Side-chain requirements for an antibody Fv against ribosomal protein bS20c

The site considered here posed a problem of mixed chemistry. Its helices presented aliphatic side chains among acidic and basic ones, and the chain ended nearby in a polar tail, so a binder had to cover nonpolar surface while finding partners for charges and exposed backbone. The target was the eukaryotic small ribosomal subunit protein bS20c. All structures and changes in binding described here were computed, and none was measured.

Target sequence: MANTKSALKSIKKSTRNYIRNRSNKSAVRTIYKRCVNSIAEYTDDTASKVQHQLNFTYSKLDKAVKQGIYHKNKAARKKAQLARLLKLKLNN

Starting Fv: VH: QVQLVQSGAEVKKPGASVKVSCKASGYTFTDKFMHWVRQAPGQGLEWIGKINLENGETHFNQKFEDRATLTVDRSTSTVYMELSSLRSEDTAVYYCAKTARKVMGYWGQGTTVTVSS VL: DIQMTQSPSSLSASVGDRVTITCRTSGNVYLSLAWYQQKPGKAPKLLIYNAKRLEDAVPSRFSGSGSGTDYTLTISSLQPEDFATYYCQHTYRNPLTFGGGTKVEIK

Numbering runs sequentially along each chain, and binder residues are marked VH or VL. Each variant was compared with the working design, meaning the best found up to that point.

The first mutation, VL R53T, replaced a CDR-L2 arginine that lay against target E41 and formed a salt bridge with it. For this variant, the predicted strength of binding shrank sharply. No reliable pose emerged, probably because threonine has neither the charge nor the reach to pair with the glutamate.

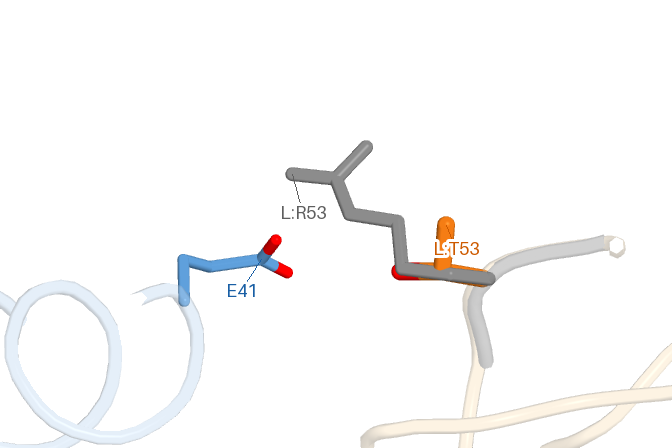
VL R53T, laid onto the earlier design's pose, beside target E41, with the old side chain gray, the new one orange and target residues blue. Here and below, any dashes link polar atoms that lie close in one sampled model; the discussion ignores those that don't recur across predictions.

VL Y30L altered a CDR-L1 tyrosine that rested on target V36, Q81 and L85 and hydrogen-bonded to Q81. In terms of predicted binding, it made the Fv far inferior to the working design. The complex could not be modelled with confidence. Leucine is hydrophobic, but may have been too small to span a patch previously covered by a flat ring.

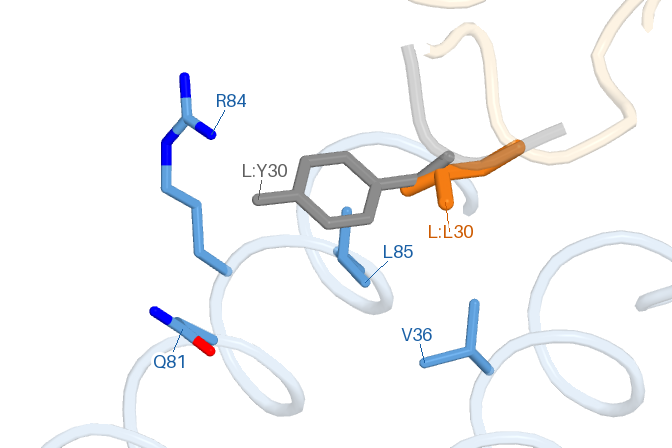
VL Y30L with target V36, Q81, R84 and L85.

VL K52T changed a CDR-L2 lysine that only grazed target N37. The predicted call was reduced binding. The pose became uncertain, and so marginal an original contact did not explain the loss.

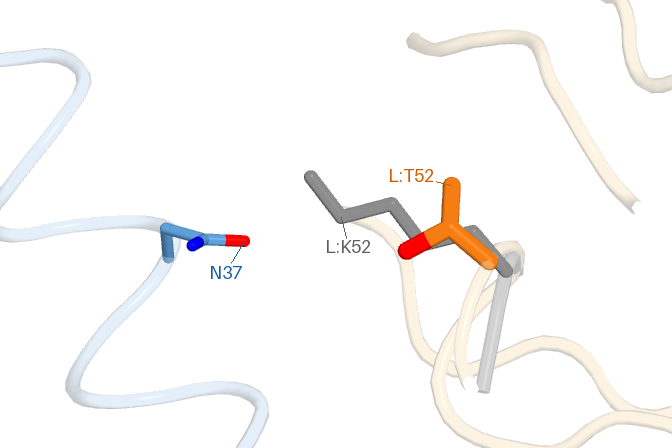
VL K52T near target N37.

In CDR-H1, VH F33M replaced the phenylalanine lying against N91 and N92, the terminal residues of the target. The computed strength of binding fell, and no dependable placement was found. A flexible methionine may have offered the asparagines a less defined surface than the rigid ring did.

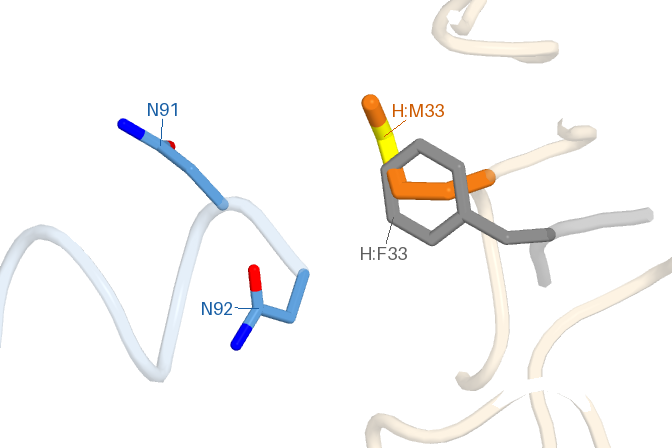
VH F33M with target N91 and N92.

VL N50Q lengthened a CDR-L2 asparagine that hydrogen-bonded to target K89 and to the backbone of target A40. The variant was predicted to be much inferior to the working design, and its binding mode was unresolved. Hydrogen bonds depend closely on distance and angle, so an extra methylene plausibly carried the amide past its partners.

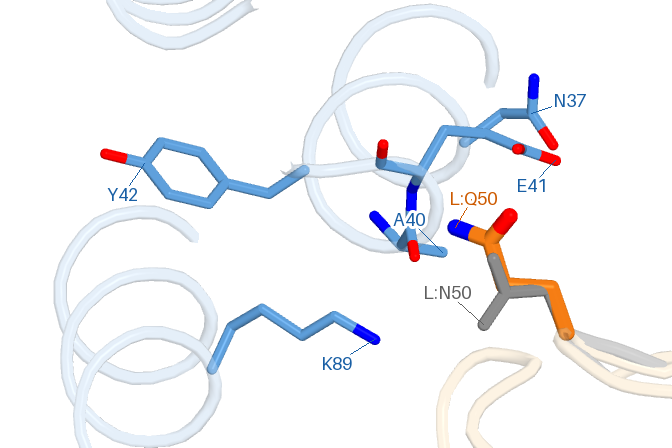
VL N50Q, laid onto the earlier design's pose, among target N37, A40, E41, Y42 and K89.

VH K102R and VL Y30W were introduced together. The CDR-H3 lysine had touched target K89 and N92 and hydrogen-bonded to the N92 backbone, while the tyrosine had covered target V36, Q81 and L85. The prediction was enhanced binding, and the pair entered the working design. The arginine kept the lysine's contacts, reached target Y42, formed a salt bridge with target D44 and hydrogen-bonded to the K89 backbone. The tryptophan covered the same patch as before without the hydrogen bond to Q81. The guanidinium's wider array of donors and the larger indole were both plausible contributors, but neither mutation was tested alone.

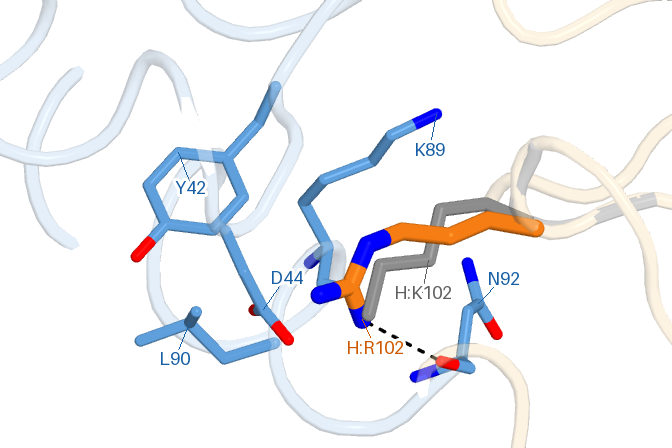
VH K102R with target Y42, D44, K89, L90 and N92.

VL K52L placed a hydrophobic side chain where the lysine had skimmed target N37. Predicted binding weakened, and no trustworthy pose was obtained. Like threonine, leucine removed a positive charge, which might have mattered near the acidic target E41, although no such salt bridge had been seen.

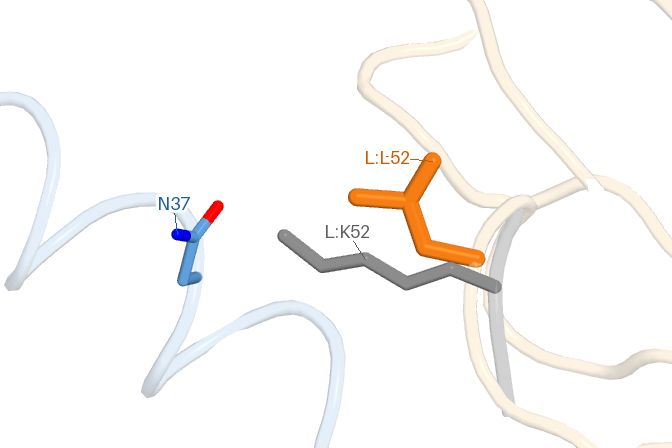
VL K52L near target N37.

VL L31F enlarged a CDR-L1 leucine that sat against target N37 and A40. This variant was computed to be far inferior to the working design and could not be placed reliably. The ring was probably too bulky or too rigid for a position so close to the helix.

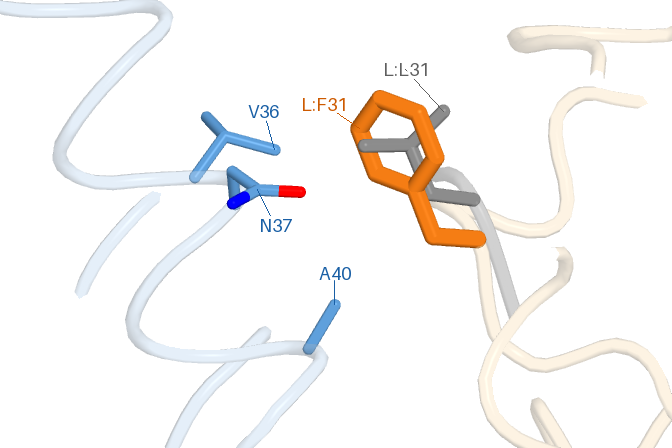
VL L31F with target V36, N37 and A40.

VH F33Y added a hydroxyl to the ring beside target N91 and N92, and the accompanying VL R53D reversed the charge that paired with target E41. The predicted call was a large reduction in binding, with no credible pose. Repulsion between aspartate and glutamate would fit the earlier result with VL R53T, but the tyrosine's share could not be separated.

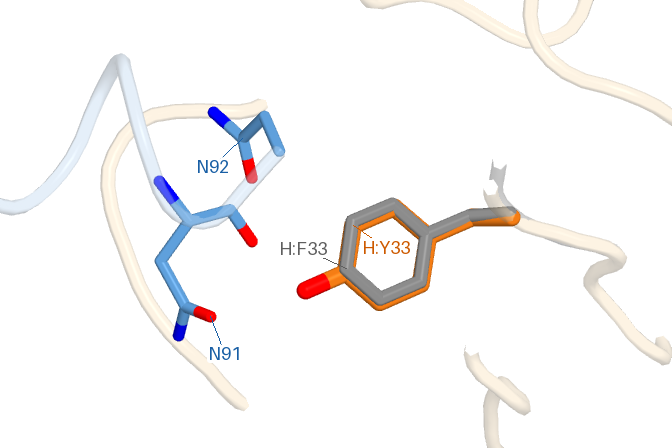
VH F33Y, laid onto the earlier design's pose, with target N91 and N92.

VH T30Y was combined with VH R102I. The CDR-H1 threonine had scarcely reached target D44, whereas the arginine engaged target Y42, D44, K89 and N92. The modelled strength of binding dropped steeply, and the pose was left in doubt. An isoleucine side chain can form neither a salt bridge nor hydrogen bonds, which made it the likelier cause, though the tyrosine may also have interfered.

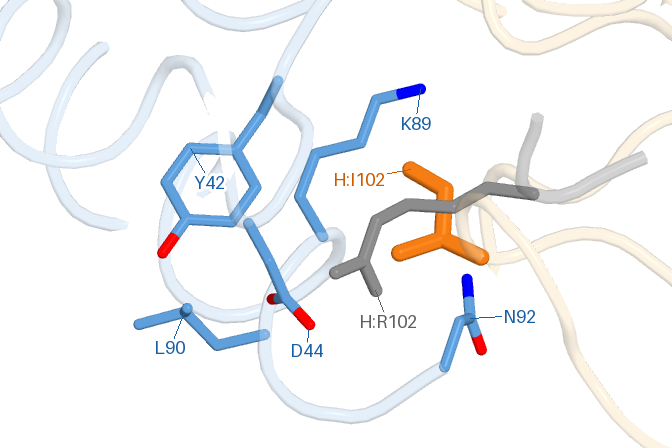
VH R102I with target Y42, D44, K89, L90 and N92.

VL S32F replaced a CDR-L1 serine that had no consistent contact with the target. In predicted binding, the variant was superior to the working design, and the mutation was retained. The new ring settled against target A40, L85, L88 and K89. It appeared to fill space that serine had left empty, burying nonpolar surface between the helices, probably including the aliphatic stem of the lysine.

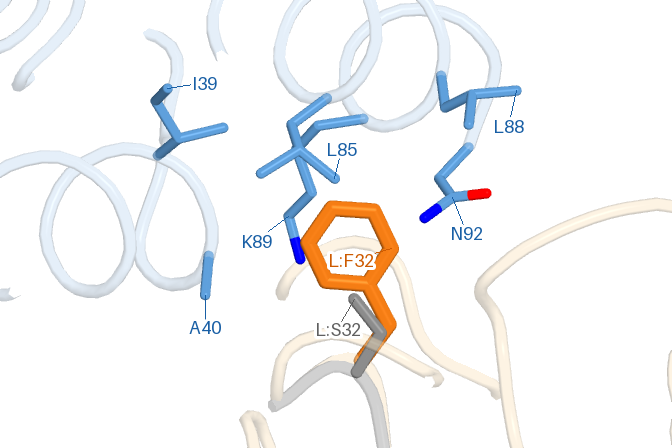
VL S32F among target I39, A40, L85, L88, K89 and N92.

VH F33I put a branched aliphatic residue in place of the ring against target N91 and N92. Binding was predicted to be greatly reduced, and no convincing complex resulted. Taken with the methionine variant, this suggested that hydrophobicity alone was insufficient and that the flat face mattered.

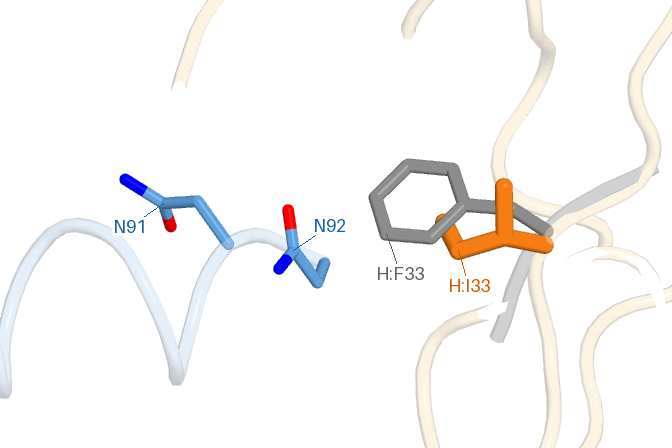
VH F33I, laid onto the earlier design's pose, with target N91 and N92.

VL W30R exchanged the indole covering target V36, Q81 and L85 for a charged side chain. The computed strength of binding shrank markedly, and the pose was indeterminate. Arginine would have brought a charge onto a largely nonpolar patch near target R84. Since leucine had also fared badly here, the position seemed to favor an aromatic ring.

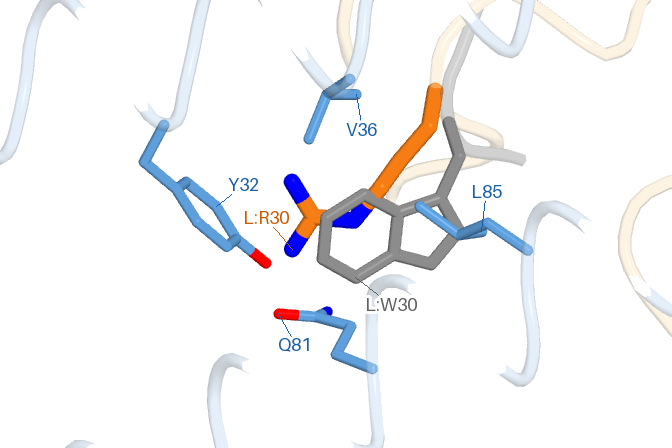
VL W30R with target Y32, V36, Q81 and L85.

VL L96K altered a CDR-L3 leucine that made no lasting contact with the target. The variant was predicted to be superior to the working design and replaced it. The lysine hydrogen-bonded to target N92, presumably because its length and terminal amine let it reach a polar partner that leucine could not use.

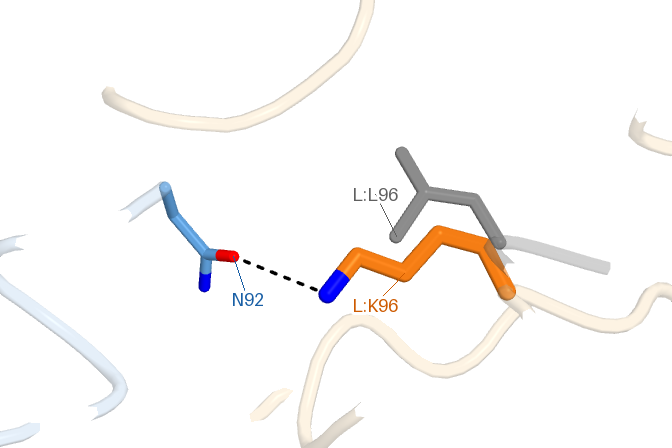
VL L96K with target N92.

VL L31Q substituted an amide for the leucine against target N37 and A40. The prediction was a severe reduction in binding, without a well-defined pose. Glutamine probably made a poor partner for the alanine methyl group. Together with the phenylalanine result, this pointed to a need for both modest size and nonpolar character.

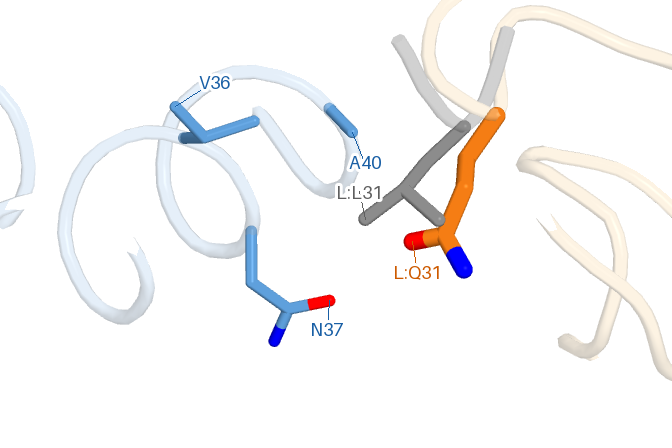
VL L31Q with target V36, N37 and A40.

VH K32P and VL K52A removed a pair of peripheral lysines, the first, in CDR-H1, brushing target L90 and the second brushing target N37 and E41. The predicted strength of binding fell considerably. Neither new residue held a steady contact. VH R102 lost its contact with target Y42 and its hydrogen bond to the target N92 backbone, instead bonding to N92 through its own backbone. VH T30 gained a hydrogen bond to target D44, and VH R101 met target T43. Proline may have reshaped the heavy-chain loops, but other replacements of VL K52 had also been unfavorable, so the cause remained unassigned.

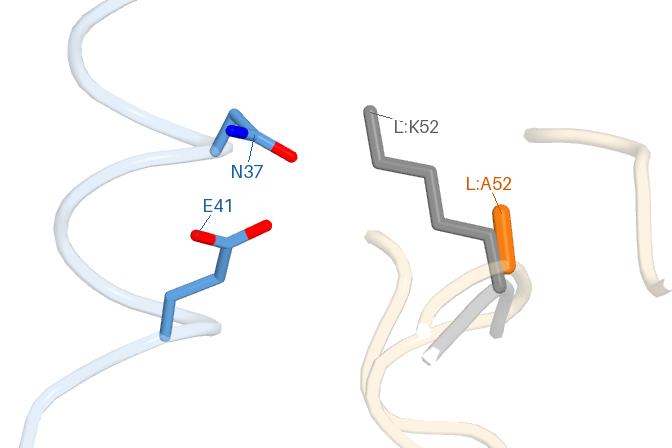
VL K52A near target N37 and E41.

VL N94P changed a CDR-L3 asparagine that had no regular contact with the target. Predicted binding was about on par with the working design, which was kept unchanged. The proline also stayed clear of the target, and the loop apparently tolerated its restricted backbone.

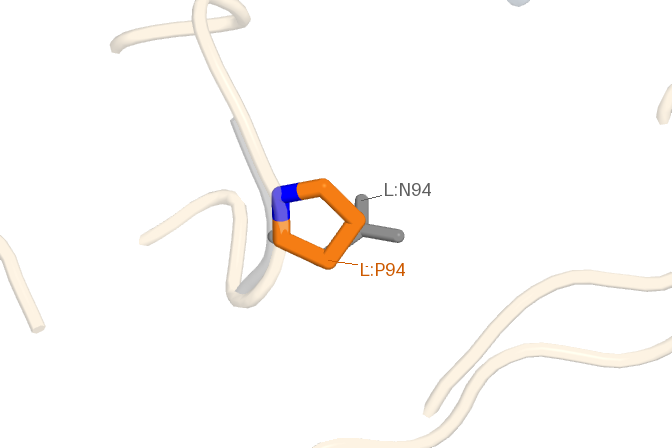
VL N94P, with no target residue close enough to be drawn.

VH F33A cut the ring against target N91 and N92 back to a methyl group. The predicted call was much weaker binding, and the Fv could not be positioned with confidence. The truncation probably left the target's tail without its supporting surface, in keeping with the other losses at this position.

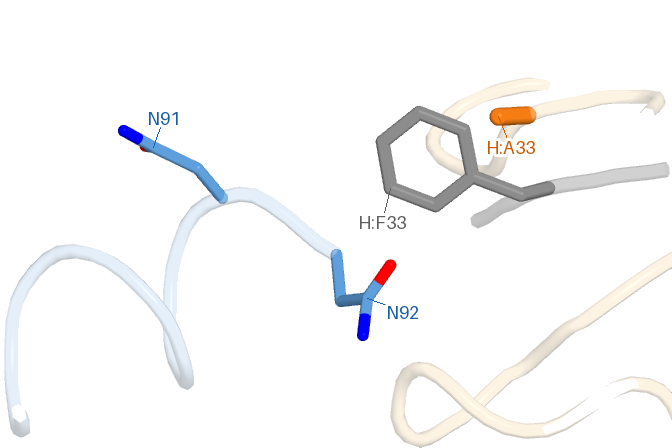
VH F33A with target N91 and N92.

The best design overall carried VH K102R with VL Y30W, S32F and L96K. It was predicted to bind far better than the starting Fv, although its modelled interface was only moderately confident.

Final Fv: VH: QVQLVQSGAEVKKPGASVKVSCKASGYTFTDKFMHWVRQAPGQGLEWIGKINLENGETHFNQKFEDRATLTVDRSTSTVYMELSSLRSEDTAVYYCAKTARRVMGYWGQGTTVTVSS VL: DIQMTQSPSSLSASVGDRVTITCRTSGNVWLFLAWYQQKPGKAPKLLIYNAKRLEDAVPSRFSGSGSGTDYTLTISSLQPEDFATYYCQHTYRNPKTFGGGTKVEIK

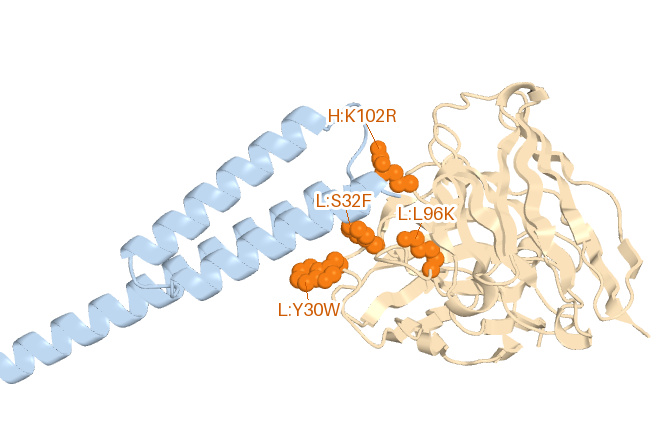
The final complex, with the target pale blue, the binder pale orange and the side chains that differ from the start shown as orange spheres.

The predictions favored aromatic cover for the target's helices, with a large ring at VL 30 over target Y32, V36, Q81 and L85, and phenylalanine at VL 32 against target A40, L85, L88 and K89. Beside these, they favored the compact leucine at VL 31 and the short asparagine at VL 50. The target's acidic residues were best met by arginines, VL R53 for E41 and VH R102 for D44 and the neighboring backbone. Its tail was best served by phenylalanine at VH 33 and a long hydrogen-bond donor, lysine, at VL 96. VH K50, VL T91 and VL Y92 also contacted the target but were never varied, nor was VL R93, which remained close to the like charge of target R84.

The predictions argued against nonaromatic residues at VH 33 or VL 30, added bulk or polarity at VL 31, a longer amide at VL 50 and removal of the charges facing the target's acids. They also favored keeping VL K52, despite how little of the target it touched.